# Mutating a nanobody against a Flavobacteriaceae helix-turn-helix protein

The target is a helix-turn-helix protein from Flavobacteriaceae: MQTQTLQIQIPESLSLKVDSLLQKVETLEQSLSLQKTPAAEPNYIPRLKLAERLQISIGTLHNWTSKGILKAHQIGGKIYYKLDDVNAAMVELK

The starting nanobody, numbered sequentially along its chain, is: EVQLVESGGGVVQPGGSLRLSCVASRISVSTNYMAWYRQTPGNQRDWLATIQDNGGTDYADSVKGRFTVSRDNAKNTVYLQMNSLRPEDTALYYCRDVERLYWGQGTLVTVSS

Every structure and binding outcome here is a computed prediction, and none has been measured.

## Candidate 1: L101E

In the starting design, our first template, the binder's CDR3 residue L101 rests against target Q74 and I79 and shares a backbone hydrogen bond with G77. In mutant L101E, predicted target binding is enhanced.

Glutamate keeps the backbone bond and the I79 contact but leaves Q74. Elsewhere, binder V98 gains a backbone hydrogen bond to target R47, while binder Q44 loses its hydrogen bond to target S66. A negative charge may suit a surface bearing R47 and K78. L101E joins the template.

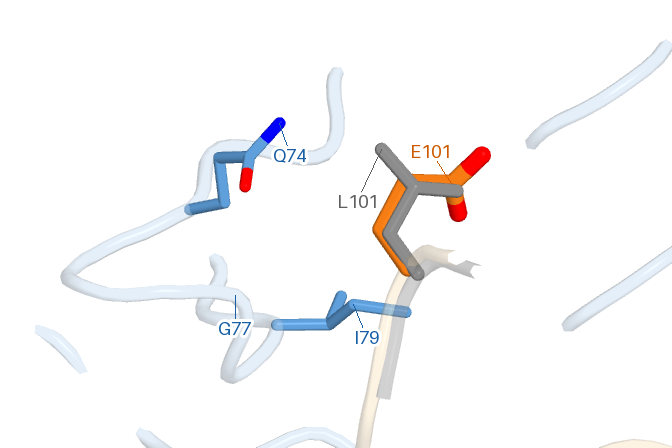
L101E beside target Q74, G77 and I79, with the old side chain gray, the new one orange and target residues blue. Each close-up shows one of several predicted models, with close polar atoms joined by dashes; the description keeps to bonds found in a majority of the models.

## Candidate 2: Y33I and E99Y

Binder Y33, in CDR1, leans on target L48. E99, in CDR3, also touches L48, forms a salt bridge with target K78, and hydrogen-bonds to the target backbone at R47, L48 and I79. With Y33I and E99Y in place, predicted binding falls sharply.

No reliable model of the complex emerges. Tyrosine cannot reproduce the salt bridge, and isoleucine offers L48 less surface, so either mutation could be responsible.

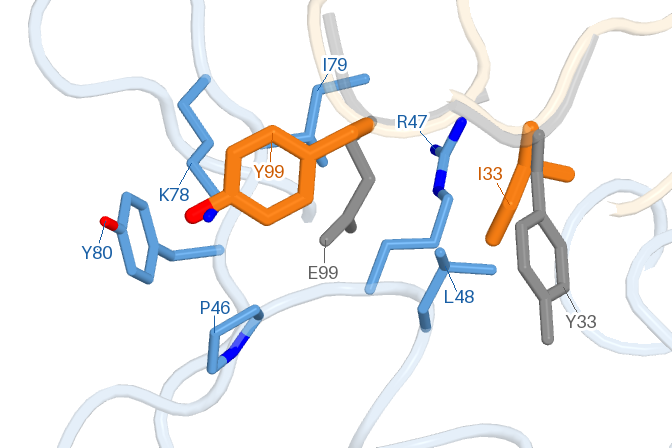
Y33I and E99Y overlaid on the template's pose, with target P46, R47, L48, K78, I79 and Y80.

## Candidate 3: Q52M and E99D

Binder Q52, in CDR2, has no lasting contact with the target, whereas E99 links the target's R47 and L48 to its K78 and I79. The Q52M/E99D variant is expected to bind more weakly than the template.

M52 finds no steady partner either. D99 keeps the salt bridge and the bonds to L48 and I79 but loses the one to R47. Binder V98 also loses its R47 bond and a contact with L48. The shorter reach of aspartate is the likely cause, although the pair does not isolate it.

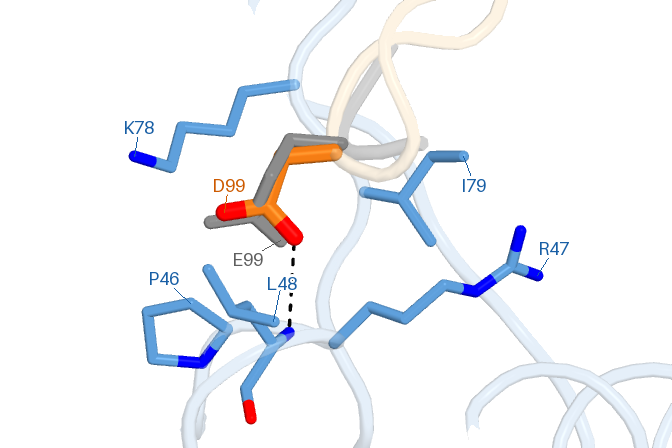
E99D with target P46, R47, L48, K78 and I79.

## Candidate 4: V98T

Binder V98, in CDR3, nestles against the target's helical residues R47, L48 and I58, with a backbone hydrogen bond to R47. In mutant V98T, modelled binding is greatly diminished.

The nanobody can no longer be placed with confidence. Threonine is about the size of valine but swaps a methyl for a hydroxyl, which probably pays a penalty for leaving water to sit against nonpolar atoms.

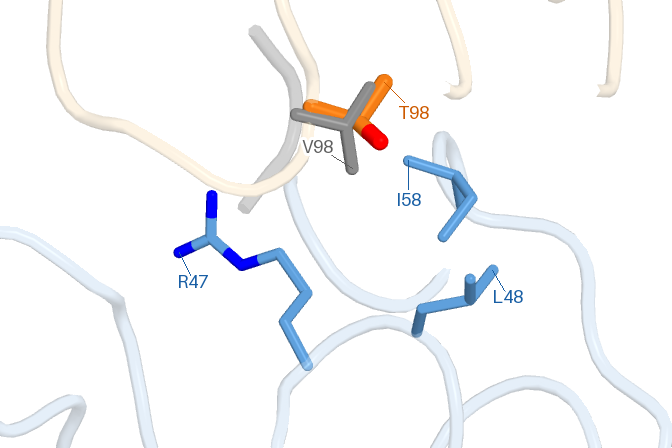
V98T with target R47, L48 and I58.

## Candidate 5: R96K and R100M

In the binder's CDR3, R96 lies near the similarly charged target R47, and R100 touches target G77. With R96K and R100M in place, predicted binding rises.

K96 remains near R47, so that repulsion is unresolved. M100 touches both G77 and target K78. A neutral, flexible chain plausibly lies against lysine more comfortably than arginine does, but neither mutation can take sole credit. Both join the template.

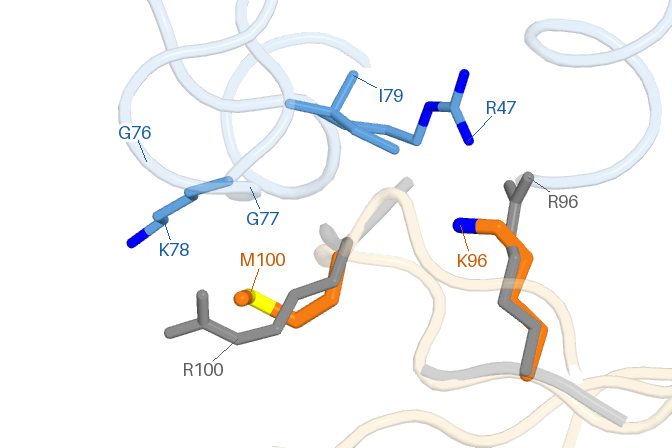
R96K and R100M with target R47, G76, G77, K78 and I79.

## Candidate 6: Y33V and T50V

Binder Y33 contacts target L48, and T50, in CDR2, only grazes target I58. The Y33V/T50V variant is predicted to bind far more weakly than the template.

Its placement is too uncertain to read contacts from. Valine may be too short to replace the ring at position 33, though T50V could contribute.

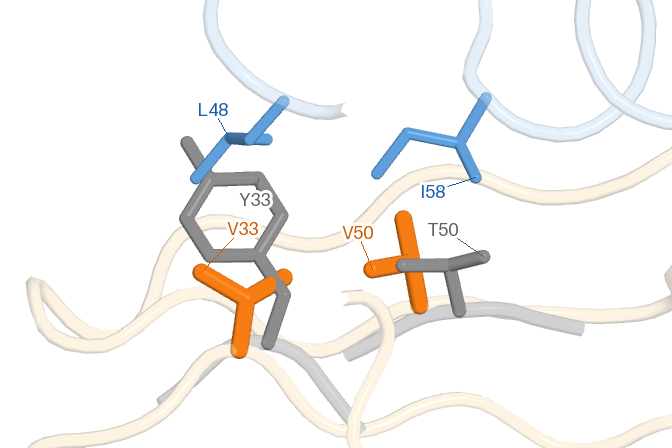
Y33V and T50V with target L48 and I58.

## Candidate 7: V98T and E101L

In the current template, binder V98 touches target R47 and I58, while E101 touches target Q74 and I79 and bonds to the G77 backbone. In mutant V98T/E101L, computed binding is greatly diminished.

There is no dependable pose. V98T was already damaging alone, so this says little about restoring leucine at 101.

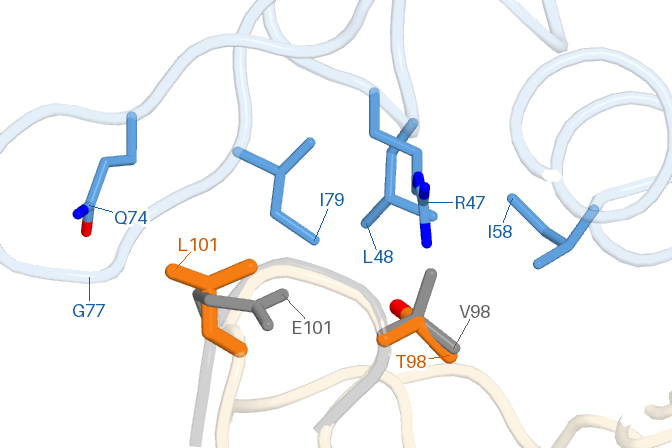
V98T and E101L with target R47, L48, I58, Q74, G77 and I79.

## Candidate 8: Y33L and E99D

Binder Y33 and E99 both meet target L48, and E99 adds its hydrogen bonds and the salt bridge to target K78. With Y33L and E99D in place, predicted binding drops steeply.

The model settles on no convincing complex. Removing the ring and shortening the acid may each loosen the hold around L48.

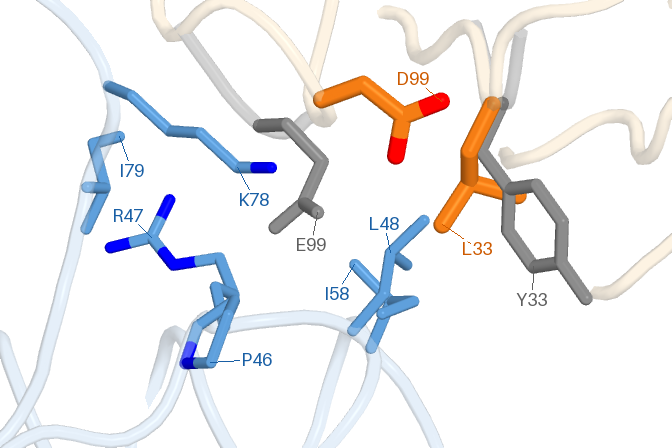
Y33L and E99D overlaid on the template's pose, with target P46, R47, L48, I58, K78 and I79.

## Candidate 9: Y33L

Here the only residue changed is binder Y33, the neighbor of target L48. The Y33L variant is expected to show much weaker binding than the template.

Again the pose is unreliable, and this time position 33 is isolated. Hydrophobicity alone seems insufficient, and the site probably needs the reach or flat face of an aromatic ring.

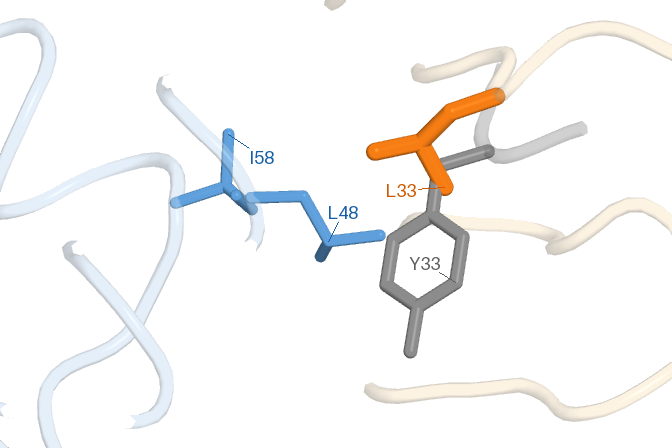
Y33L with target L48 and I58.

## Candidate 10: V98T

Binder V98, against target R47 and I58, is now mutated alone in the template carrying K96 and M100. In mutant V98T, predicted binding is severely diminished.

No trustworthy arrangement is found. The same result in two backgrounds strengthens the inference that this spot tolerates a hydroxyl poorly.

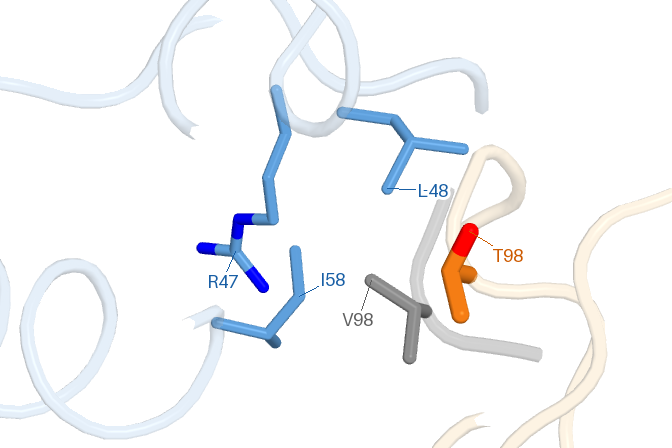
V98T with target R47, L48 and I58.

## Candidate 11: Y33R and E99H

Binder Y33 lies on target L48, and E99 pairs with target K78 while bonding to the target backbone. With Y33R and E99H in place, modelled binding falls a long way.

The new contacts cannot be assigned. Arginine brings positive charge toward an already basic patch and histidine removes a complementary negative one, both plausible costs.

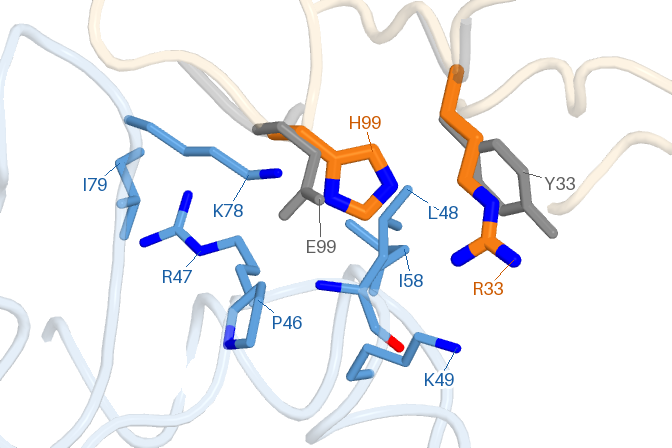
Y33R and E99H overlaid on the template's pose, with target P46, R47, L48, K49, I58, K78 and I79.

## Candidate 12: E101F

Binder E101 touches Q74 and I79 on the target's strands and bonds to the backbone of G77 in the loop between them. The E101F variant is predicted to bind more weakly than the template.

F101 keeps the backbone bond and touches Q74 and G77, but not I79. Binder K96 moves away from target R47, and binder E99 gains packing on target K78 but loses its R47 hydrogen bond. The bulky ring may nudge CDR3 out of position.

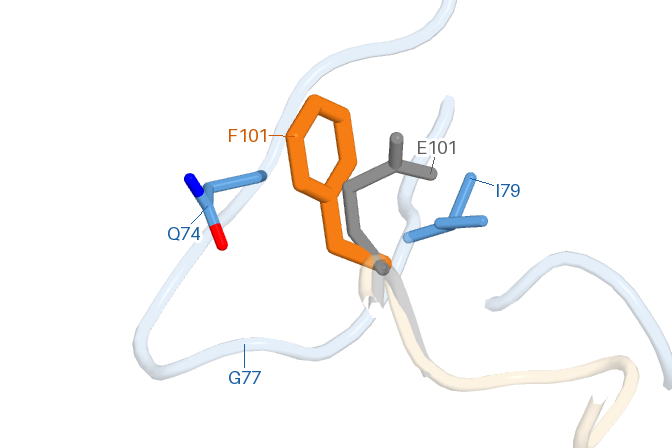
E101F with target Q74, G77 and I79.

## Candidate 13: Y33F and V98I

Binder Y33 meets target L48, and V98 meets target R47 and I58. In mutant Y33F/V98I, predicted binding is greatly diminished.

Although both mutations are conservative, the complex is left undefined. The tyrosine hydroxyl may matter, or isoleucine may crowd position 98; this pair cannot tell us which.

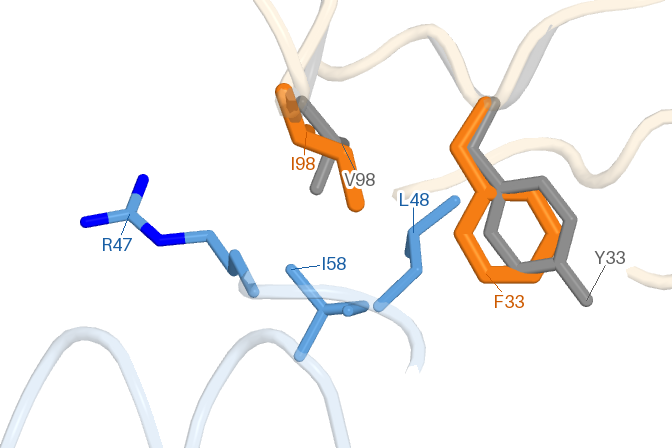
Y33F and V98I overlaid on the template's pose, with target R47, L48 and I58.

## Candidate 14: Y33S and E101Y

Binder Y33 rests on target L48, while E101 engages target Q74, G77 and I79. With Y33S and E101Y in place, computed binding falls sharply.

S33 still touches L48, though serine has little surface to offer. Y101, like F101, contacts Q74 and G77 and gives up I79. Binder E99 now lies against target K78 without the salt bridge. The loss probably reflects poorer fits at both sites.

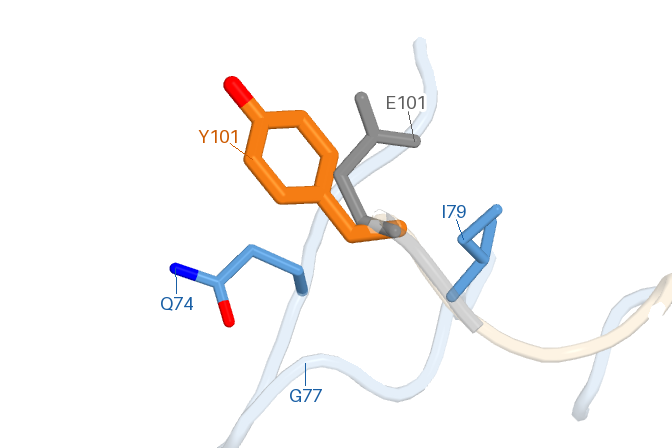
E101Y with target Q74, G77 and I79.

## Candidate 15: Y33W and V98L

Both mutations enlarge binder side chains: Y33 on target L48, and V98 on target R47 and I58. The Y33W/V98L variant is expected to bind far more weakly than the template.

No credible pose is available to explain this. Every candidate that replaces V98 has fared badly, which casts suspicion on leucine and leaves tryptophan's effect open.

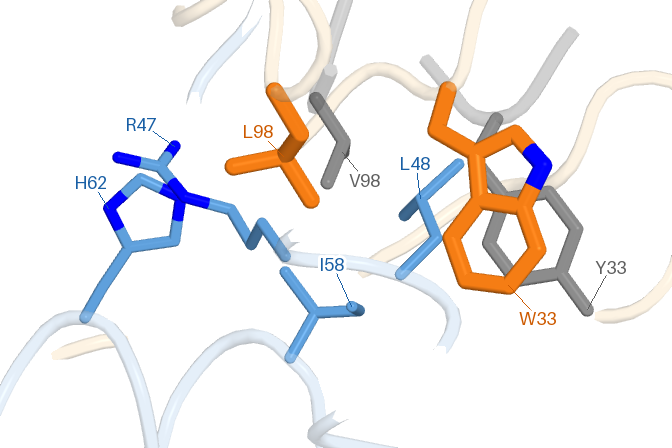
Y33W and V98L with target R47, L48, I58 and H62.

## Candidate 16: Y33S and D58Y

Binder Y33 contacts target L48, and binder D58, in CDR2, just brushes target S57. In mutant Y33S/D58Y, modelled binding is much diminished.

The nanobody's position is uncertain. The result fits the other losses of the ring at 33, although an effect of D58Y cannot be excluded.

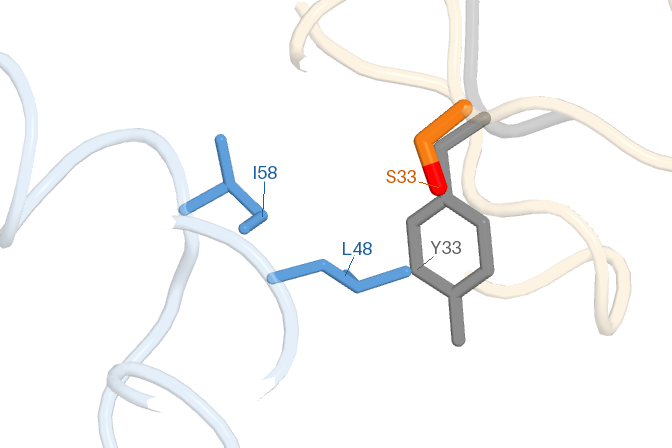
Y33S with target L48 and I58.

## Candidate 17: Y33W and E101I

Binder Y33 sits on target L48, and E101 touches target Q74 and I79 beside its backbone bond to G77. With Y33W and E101I in place, predicted binding rises.

W33 spans target L48 and I58. I101 keeps the backbone bond and touches Q74, G77 and I79, and binder Y102 now reaches G77 too. The larger ring probably covers the hydrophobic patch better, while isoleucine retains the I79 contact that aromatics at 101 lost. Their contributions cannot be separated, but tryptophan's acceptance here points further toward V98L in candidate 15. Both mutations join the template.

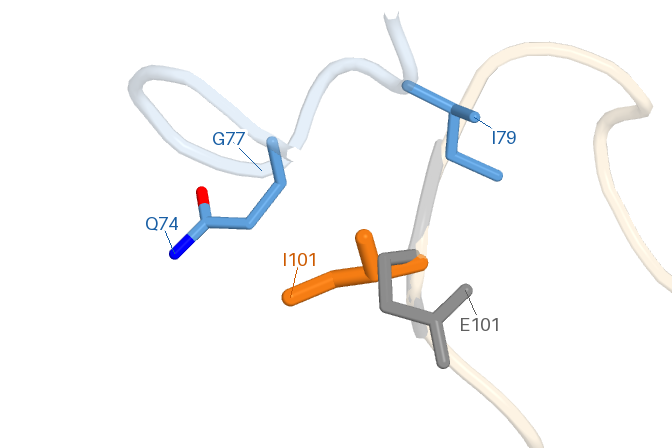
E101I with target Q74, G77 and I79.

## The resulting design: Y33W, R96K, R100M and L101I

Candidate 17 is the best design overall, with predicted binding far better than that of the starting nanobody.

Its sequence is: EVQLVESGGGVVQPGGSLRLSCVASRISVSTNWMAWYRQTPGNQRDWLATIQDNGGTDYADSVKGRFTVSRDNAKNTVYLQMNSLRPEDTALYYCKDVEMIYWGQGTLVTVSS

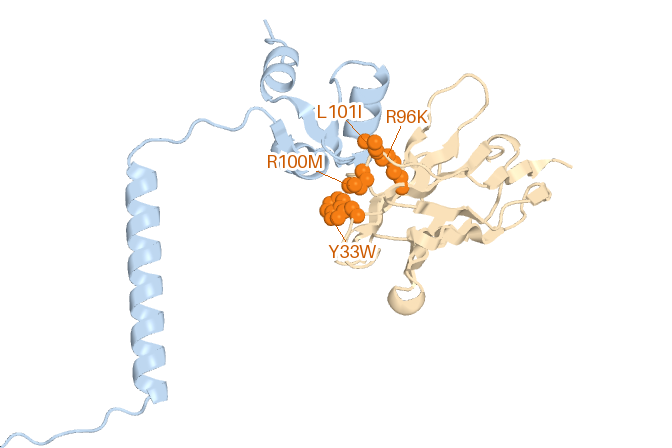
The whole final complex, with the target pale blue, the binder pale orange and side chains that differ from the start as orange spheres.

## What this target wants from a binder

The predictions favor a large aromatic at binder position 33, with tryptophan covering target L48 and I58 in the best design, and valine at 98 against target R47 and I58. They favor glutamate at 99, whose length and charge let it reach both the target's L48 backbone and K78.

Along target Q74 to I79, the binder's backbone at 99 and 101 supplies hydrogen bonds. The favored side chains are a neutral methionine at 100, introduced together with lysine at 96, and a nonaromatic residue at 101 that stays on I79: glutamate or, alongside W33, isoleucine. Binder framework residues Y37, Q44, R45 and W47 hold the target helix carrying G59, H62 and S66, but no candidate tests them.

The predictions argue against small or aliphatic residues at 33, a hydroxyl and probably extra bulk at 98, and aromatic rings at 101. Shortening or neutralizing binder E99 also looks unfavorable, though that evidence comes entirely from paired mutations.